# Fitting a nanobody to an acidic face of a bacterial amidase

How can a protein grip a surface where carboxylates lie beside exposed leucines? Charged groups give up water reluctantly unless offered a polar partner, whereas leucines prefer a nonpolar cover. This site on an N-acetylmuramoyl-L-alanine amidase from Vibrionaceae posed both problems to a 120-residue nanobody. All structures and binding effects here were computed, so however plausible, they remain unmeasured predictions.

Target sequence, possibly a single domain: MRIAIVIGHSVLSQGAKNEQLGLSEYQFNELIAQDVARELVKEGFTPFIIYRQAYVDLPNDINQTNPDLILSLHCNAFDAKASGTTMIYCGGSTKGKIFAECLQQSVVNALGLRDRGIEGRTTGRGVTLLKNTKAPVVIAEPFFIDNYDELLSVLEKEDHNVLSNAYVSAIIETKKRFQNSFVTY

Starting nanobody: DVQLVESGGGLVQPGGSLRLSCAASGDTSRILLMGWYRQAPGKQRELVATISRRGKTIYADSVKGRFTISRDNAKNTVYLQMNSLRPEDTAVYYCNAVVLRPSRRFSAYWGQGTLVTVSS

Modelled complex:
């Protein structure tokens, strides 16, 4: 099963930042992408790490890997005080919703952060990615990187691969739910 | 409290190498993260590298491939090996430790800084 792991943002435009640690969304999610890919190989998956070039080209760069699932790694940010986990899928996508549900449950259980629920999105941020990719896709926002205590709590847990393993567990569970859909109906 | 003692700064020619050390003492059992920051004249302090207790590392893109952070947990010491030094690496380098307190609060501790000058 082929898994596209998309690192949100780029070296030149690194997304949201925690000011106290000087740590960017891109820097954090590059670490996560490497760990997730390594563990997916051990579990018999074929991961592809996607570094953003031009954003307009991103959906095509992803589709060329012919993935079965697409995980886009982001972090949330707002007012340095907001907290919690959310997963964003393409509104109207049944398989995208299943993947988002598996991700939300796994990451909320692993991090113990506020459950903000999943969001089916049809307009606004990220929709170019969600609508122009062929495989089921989720934009993951596991925590608010601008929240100092939340970032440090996640870094403490990730010292033991907690978030990375939660992503892998969700991918395994998504595969099971897709297979059960073919078998049971 | 945690105290941080830095060493290894100095003057070096472009292309040269230096190794910074930072020894932590005091209540070190709950150090989550150690790292190096730098501040050049007239600039804001910026992240150089961090290392977790179990060895996960993050580098600033400007130093990737040239600098290596490492940690000796038995000595509570973090090292920064700086290779292929450039004039733009000239800065005061600060050691940082982030400590998890018993109340799940985080506290940051800073060293005094050590000057690195890269010049012909």
């Amino acid at each position: 099963m082929r898994i596209a792991i998309v690192i949100g943002h780029s070296v030149l435009s690194q997304g949201a930042k925690n000011e106290q640690l000087g740590l960017s969304e891109y820097q954090f999610n590059e670490l996560i992408a490497q760990d997730v890919a390594r563990e997916l190989v051990k579990e018999g998956f074929t991961p592809f790490i996607i570094y953003r070039q031009a954003y307009v080209d991103l959906p095509n760069d992803i589709n060329q890997t012919n993935p079965d699932l697409i995980l886009s790694l982001h972090c949330n940010a707002f007012d340095a005080k907001a907290s919690g986990t959310t997963m964003i899928y393409c509104g109207g996508s049944t398989k995208g919703k299943i993947f988002a549900e598996c991700l939300q449950q796994s990451v909320v259980n692993a991090l113990g952060l506020r459950d903000r629920g999943i969001e089916g999105r049809t307009t606004g941020r990220g929709v170019t990615l969600l609508k122009n990719t062929k495989a089921p896709v989720v934009i993951a926002e596991p925590f608010f990187i601008d929240n100092y205590d939340e970032l440090l709590s996640v870094l403490e847990k990730e010292d033991h691969n907690v978030l990375s393993n939660a992503y892998v567990s969700a991918i395994i569970e998504t595969k099971k739910r897709f297979q059960n859909s073919f078998v049971t109906y | 409290d945690v105290q941080l003692v830095e060493s290894g700064g100095g003057l070096v020619q472009p292309g040269g190498s230096l190794r910074l050390s930072c020894a932590a003492s005091g209540d070190t059992s709950r150090i989550l993260l150690m790292g190096w920051y730098r501040q050049a004249p007239g600039k804001q302090r910026e992240l150089v590298a961090t290392i977790s207790r179990r060895g996960k590392t993050i580098y600033a893109d400007s130093v990737k491939g040239r600098f290596t952070i490492s940690r000796d947990n038995a000595k509570n010491t973090v090292y920064l090996q700086m290779n292929s030094l450039r004039p733009e690496d000239t800065a005061v380098y600060y050691c940082n430790a982030v400590v998890l307190r018993p109340s799940r609060r985080f506290s940051a501790y800073w060293g005094q800084g050590t000057l690195v000058t890269v010049s012909s």

Numbering runs sequentially along each chain, without an antibody scheme. Mutations always refer to the binder, and each variant was made from and compared with the running best, initially the starting design.

## 1. V98A+R105K

In the binder's CDR3, V98 rested against target L152, while R105 had no steady partner. In the calculations, V98A+R105K appeared to boost binding, and this variant became the running best.

A98 still touched L152, and K105 formed a salt bridge with target D149. Binder L32 also reached target L152, binder L33 met target L21, and the binder's R53 backbone hydrogen-bonded to target D159. The smaller alanine may have allowed closer seating, but neither mutation could be credited alone.

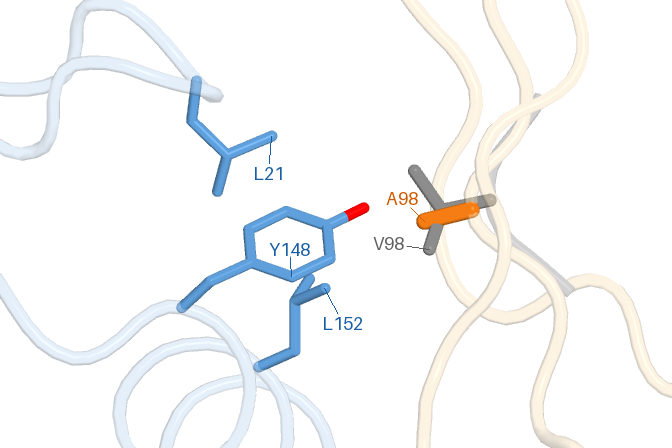
V98A near target L21, Y148 and L152, with the old side chain gray, the new one orange and target residues blue. Only one of the repeated predictions is pictured each time, with dashes for its possible hydrogen bonds; the text follows the consensus of the predictions, so the two can differ.

## 2. F106Y

CDR3 residue F106 lay against target Y148, D149, L152 and S153, with its backbone hydrogen-bonded to D149. For F106Y, predicted binding was steady, so the running best stood.

Tyrosine preserved those contacts and added a hydrogen bond to target E156. That bond may only have repaid the cost of taking the partners out of water.

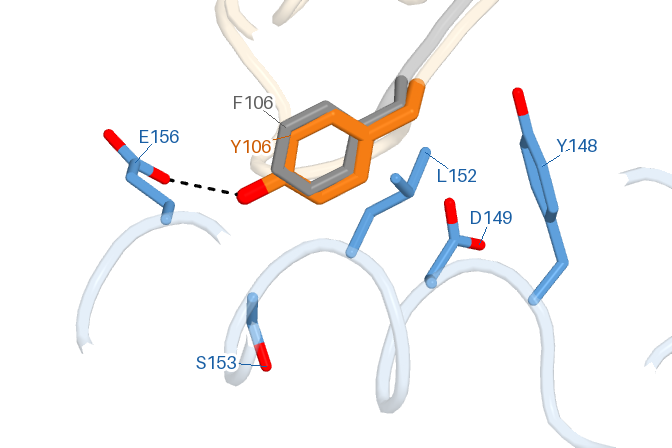
F106Y beside target Y148, D149, L152, S153 and E156.

## 3. I58A

I58, in CDR2, nestled against target L23 and L31. When I58A was introduced, the computed verdict was severe impairment, and the variant was dropped.

No reliable binding arrangement emerged, leaving no new contacts to inspect. Alanine was probably too short to cover the two leucines.

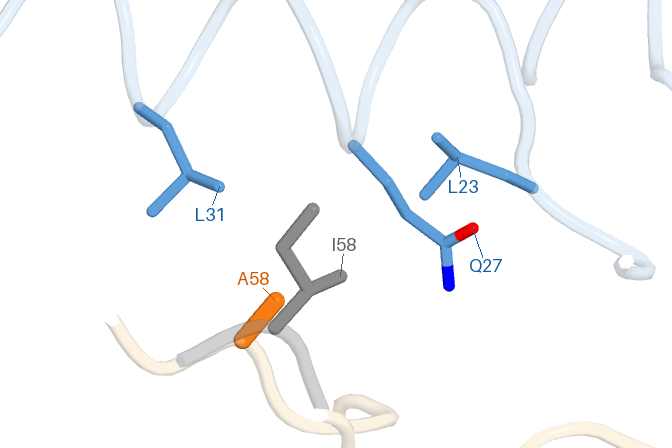
I58A near target L23, Q27 and L31.

## 4. L100K

CDR3 residue L100 only grazed target E156. With L100K, predicted binding went up, and this variant became the running best.

Lysine lay along E156 and formed a salt bridge, plausibly supplying the counter-charge that leucine could not. An unfavorable approach between binder K56 and target R38, both positive, also disappeared.

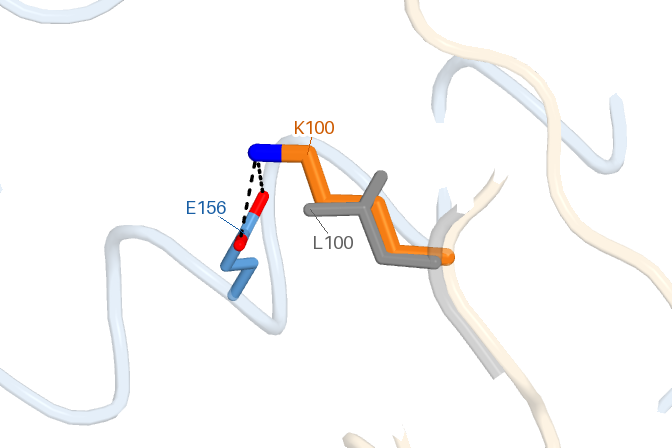
L100K beside target E156.

## 5. L33P+K56N

L33, in CDR1, touched target L21 and L152. K56, in CDR2, formed a salt bridge with target D35, lay against E158 and D159, and hydrogen-bonded to N161. The pair appeared to compromise modelled binding severely and was discarded.

P33 retained only L152, and N56 made just a hydrogen bond to D159. Binder L32 lost target L152, and the binder's R53 and R54 backbones released target D159. Either the missing charge or proline's backbone constraint could have been responsible.

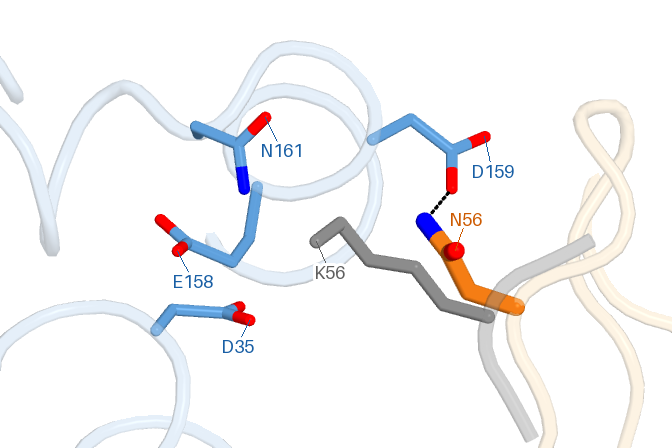
K56N among target D35, E158, D159 and N161.

## 6. Y59S+F106I

Y59, in CDR2, brushed target Q27, while F106 covered target D149, L152 and S153. For this pair, predicted binding was far lower, and the running best was retained.

S59 still brushed Q27, but I106 touched only target Y148 and L152 and lost the backbone bond to D149. Binder K105's salt bridge vanished, as did packing by binder L32 on target L152 and binder K100 on target E156. These losses pointed toward the missing ring, without clearing Y59S.

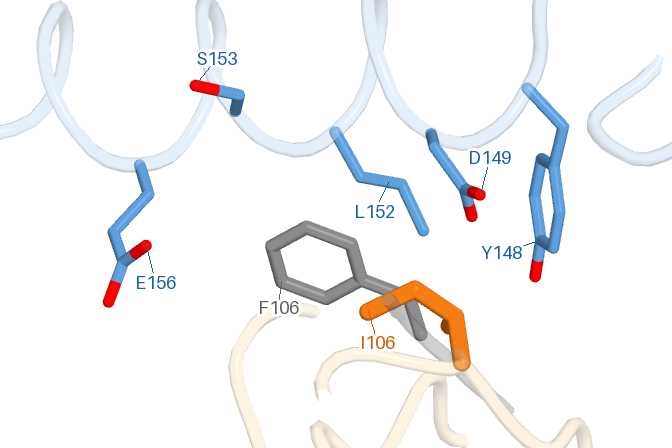
F106I near target Y148, D149, L152, S153 and E156.

## 7. K105H+F106M

K105 paired with target D149, next to F106 on the patch around target L152. With both replaced, the predicted verdict was strong impairment, and neither mutation was kept.

Histidine, usually uncharged, hardly reached D149. M106 held the backbone bond and touched target Y148, D149 and L152, but not S153. Binder L32 and K100 again lost packing. Loss of the charge, the ring or both may have unsettled the loop.

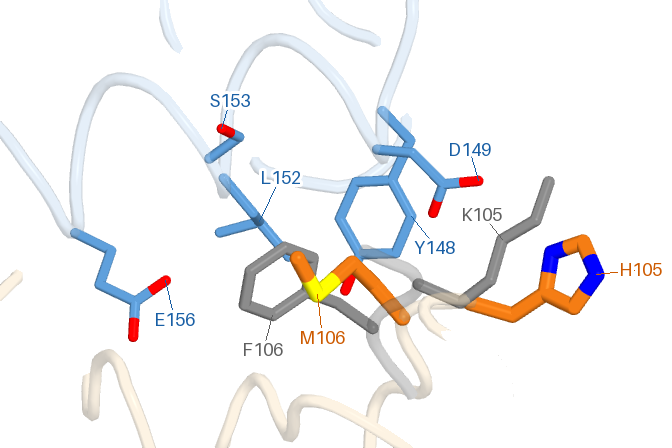
F106M and K105H near target Y148, D149, L152, S153 and E156.

## 8. G55H+T57S

In CDR2, G55 skimmed target D159 and T57 skimmed target L31. With G55H+T57S, computed binding stayed put, as did the running best.

H55 found no steady partner, and S57 remained marginal. Both positions seemed too peripheral for these changes to matter.

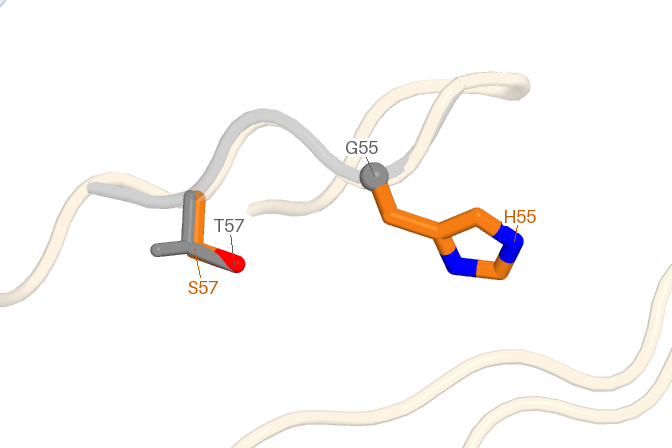
T57S and G55H, with no target residue close enough to draw.

## 9. K56R+F106K

K56 was paired with target D35, and F106 leaned on target D149, L152 and S153. In the model, K56R+F106K appeared to compromise binding greatly, so it was set aside.

R56 kept lysine's partners and added a salt bridge and a hydrogen bond with target E158. K106, however, made no lasting contact, and binder K100's packing and K105's salt bridge were lost. Lysine probably made a poor cover for L152, although arginine's separate effect remained unknown.

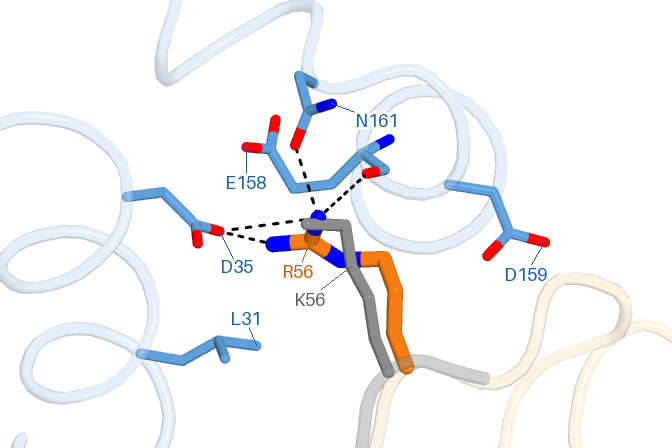
K56R among target L31, D35, E158, D159 and N161.

## 10. G55Y+F106Y

G55 sat at the fringe of target D159, and F106 sat on the patch around target L152. For this combination, predicted binding was steady, and it was not adopted.

Y55 scarcely met D159, while Y106 kept phenylalanine's contacts and again bonded to target E156. As in variant 2, preserving the ring seemed sufficient.

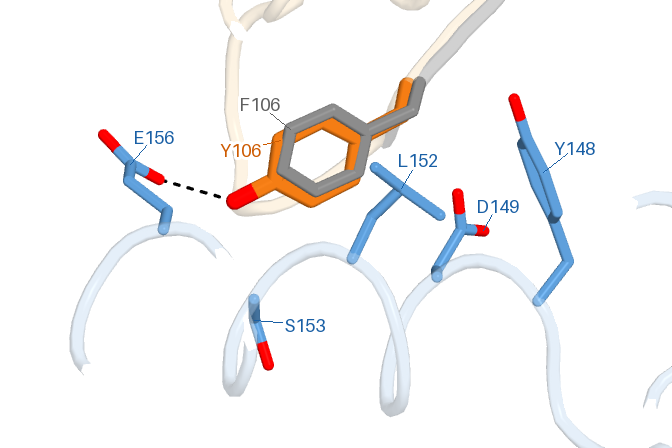
F106Y against target Y148, D149, L152, S153 and E156.

## 11. R104N

CDR3 residue R104 had paired with target E156 in the starting design, but now only brushed target G112 and D149. When R104N was introduced, the computed verdict was essentially no change, and arginine stayed.

N104 touched D149 just as lightly. A charge without a close partner was apparently dispensable, even on this acidic face.

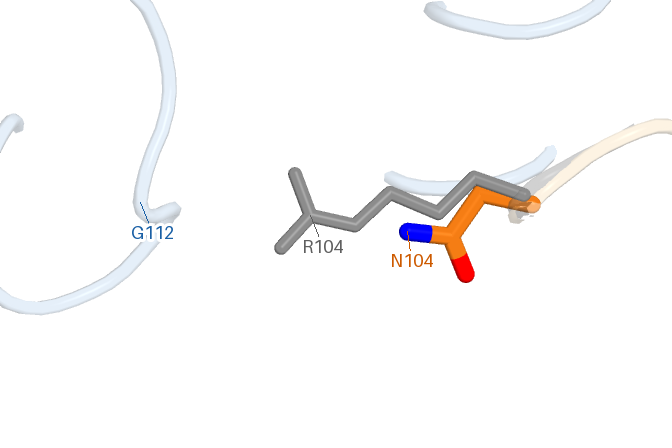
R104N near target G112.

## 12. L33F

Binder L33 spanned target L21 and L152. With L33F, predicted binding went down, and leucine was retained.

F33 touched target L152, L155 and E156 but abandoned L21. Binder S52 gained packing on target D159, while binder L32 lost target L152 and framework L47 lost target G22. The larger ring probably shifted the fit at its neighbors' expense.

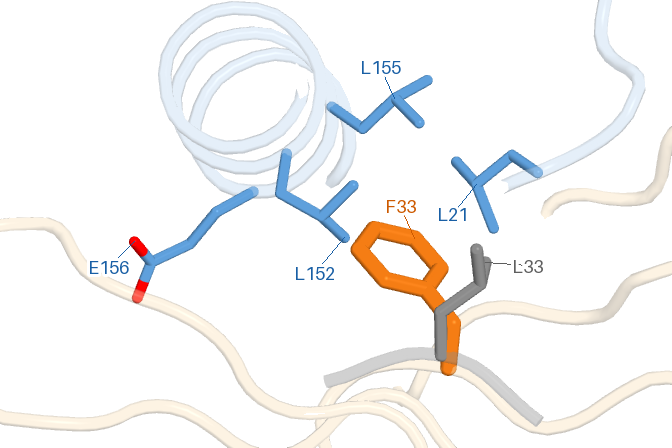
L33F among target L21, L152, L155 and E156.

## 13. S52D

S52, in CDR2, hydrogen-bonded to target D159. The substitution appeared to compromise predicted binding drastically and was rejected.

The complex could not be modelled with confidence. Replacing a hydroxyl with a carboxylate beside D159 most likely exchanged a hydrogen bond for charge repulsion.

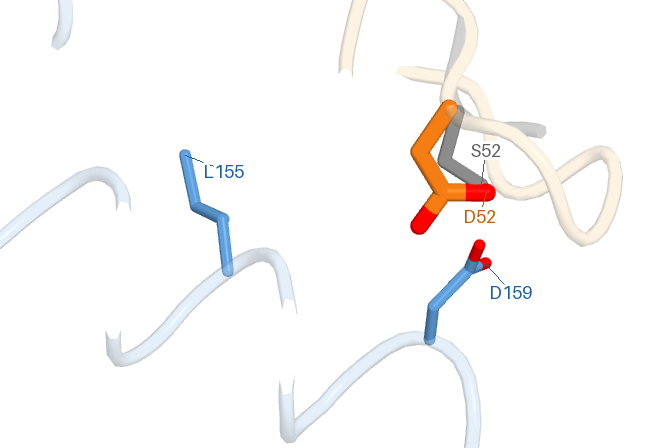
S52D laid onto the earlier design's pose, near target L155 and D159.

## 14. F106M

F106 pressed against target D149, L152 and S153 and bonded to D149 through its backbone. For F106M alone, predicted binding was far lower, leaving the running best in place.

M106 touched only target Y148 and L152, without the backbone bond, and binder L32, L33 and K100 all lost packing. This mutation could thus have accounted for variant 7 by itself. Hydrophobicity was apparently insufficient, and a flat, rigid ring may have braced the surrounding interface.

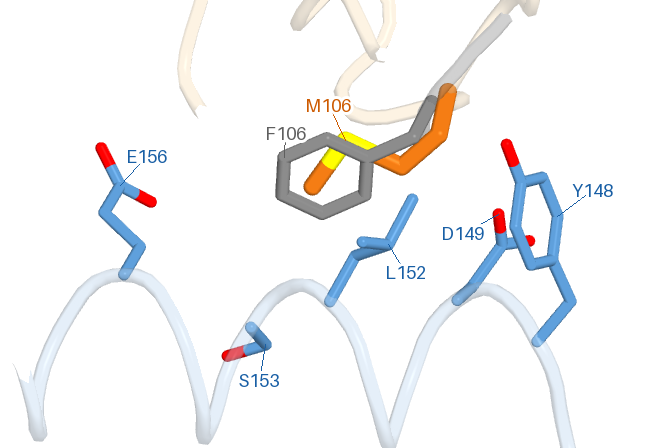
F106M near target Y148, D149, L152, S153 and E156.

## 15. K105R+F106Y

K105 made its salt bridge to target D149, and F106 covered the adjoining patch. When both were changed, the modelled verdict was no appreciable change, so neither mutation was carried forward.

R105 barely reached D149, while Y106 kept the ring contacts and bonded to target E156. Because F106Y alone was neutral, the salt bridge at 105 seemed expendable, at least beside tyrosine.

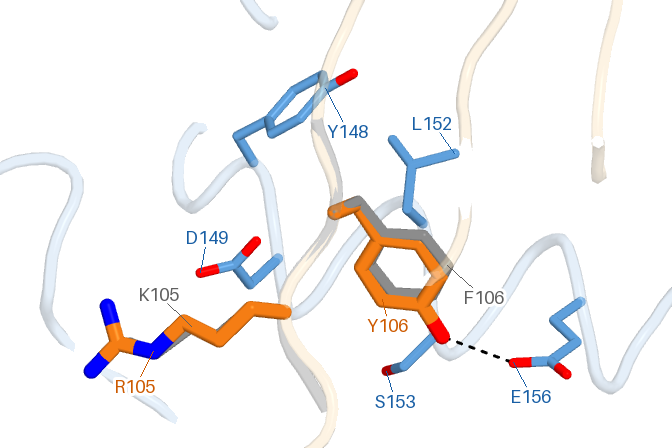
F106Y and K105R near target Y148, D149, L152, S153 and E156.

## 16. G55R+Y59R

G55 and Y59 made only glancing contact with target D159 and Q27, respectively. With arginine at both, expected binding stayed put, and the running best was unchanged.

Neither arginine engaged more closely, and the binder's R53 backbone lost its bond to D159. Extra positive charge apparently offered little without a well-placed partner.

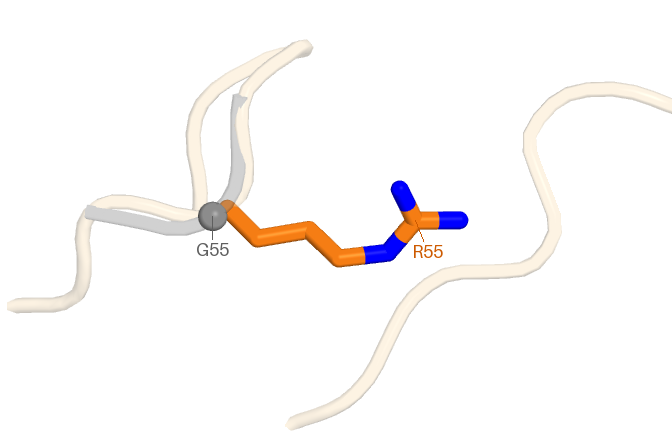
G55R, with no target residue near enough to draw.

## 17. K100Y+A108P

K100 formed a salt bridge with target E156, while A108, also in CDR3, grazed target Y148. In the calculations, this pair appeared to compromise binding and was not kept.

Y100 had no steady contact, although P108 settled against Y148. Losing the salt bridge was the likely cost, consistent with variant 4, but proline may have contributed.

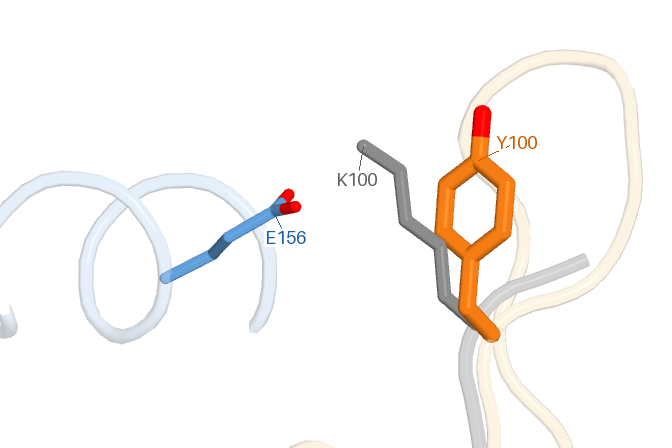
K100Y beside target E156.

## What this target wants from a binder

The overall best was variant 4, carrying V98A+L100K+R105K. It had a confidently modelled interface and far better predicted binding than the starting design.

Final sequence: DVQLVESGGGLVQPGGSLRLSCAASGDTSRILLMGWYRQAPGKQRELVATISRRGKTIYADSVKGRFTISRDNAKNTVYLQMNSLRPEDTAVYYCNAAVKRPSRKFSAYWGQGTLVTVSS

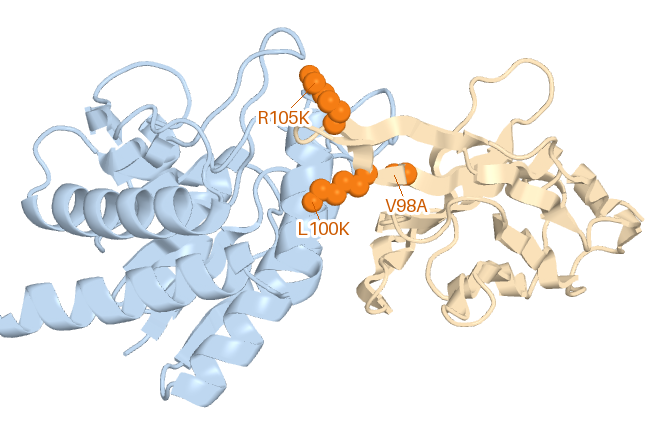
The final complex, with the target pale blue, the binder pale orange and side chains that differ from the start as orange spheres.

The predictions favored well-fitted nonpolar cover for the target's leucines. Binder position 106 needed an aromatic ring, phenylalanine or tyrosine, over target L152 and its neighbors. Binder I58 supplied bulk against target L23 and L31, and leucine at binder position 33 spanned target L21 and L152. Binder L32 and A98 added cover on L152, while framework Y37 and L47 met the target's L21–L23 loop.

They also favored precisely placed partners for the carboxylates. Lysine at binder position 100, facing target E156, had the clearest support, and the small donor S52 suited target D159 alongside the binder's R53 and R54 backbones. Binder K56 paired with target D35, though it was never changed alone, and binder K64 with target E30, though it was never changed at all. Binder K105's pairing with target D149 seemed less essential.

The changes to avoid, by these predictions, were removing the ring at binder position 106, shrinking 58, enlarging 33 to phenylalanine and placing an acid at 52. Binder positions 55, 57 and 104 tolerated the substitutions tried, but extra charge or bulk at the rim brought no predicted gain.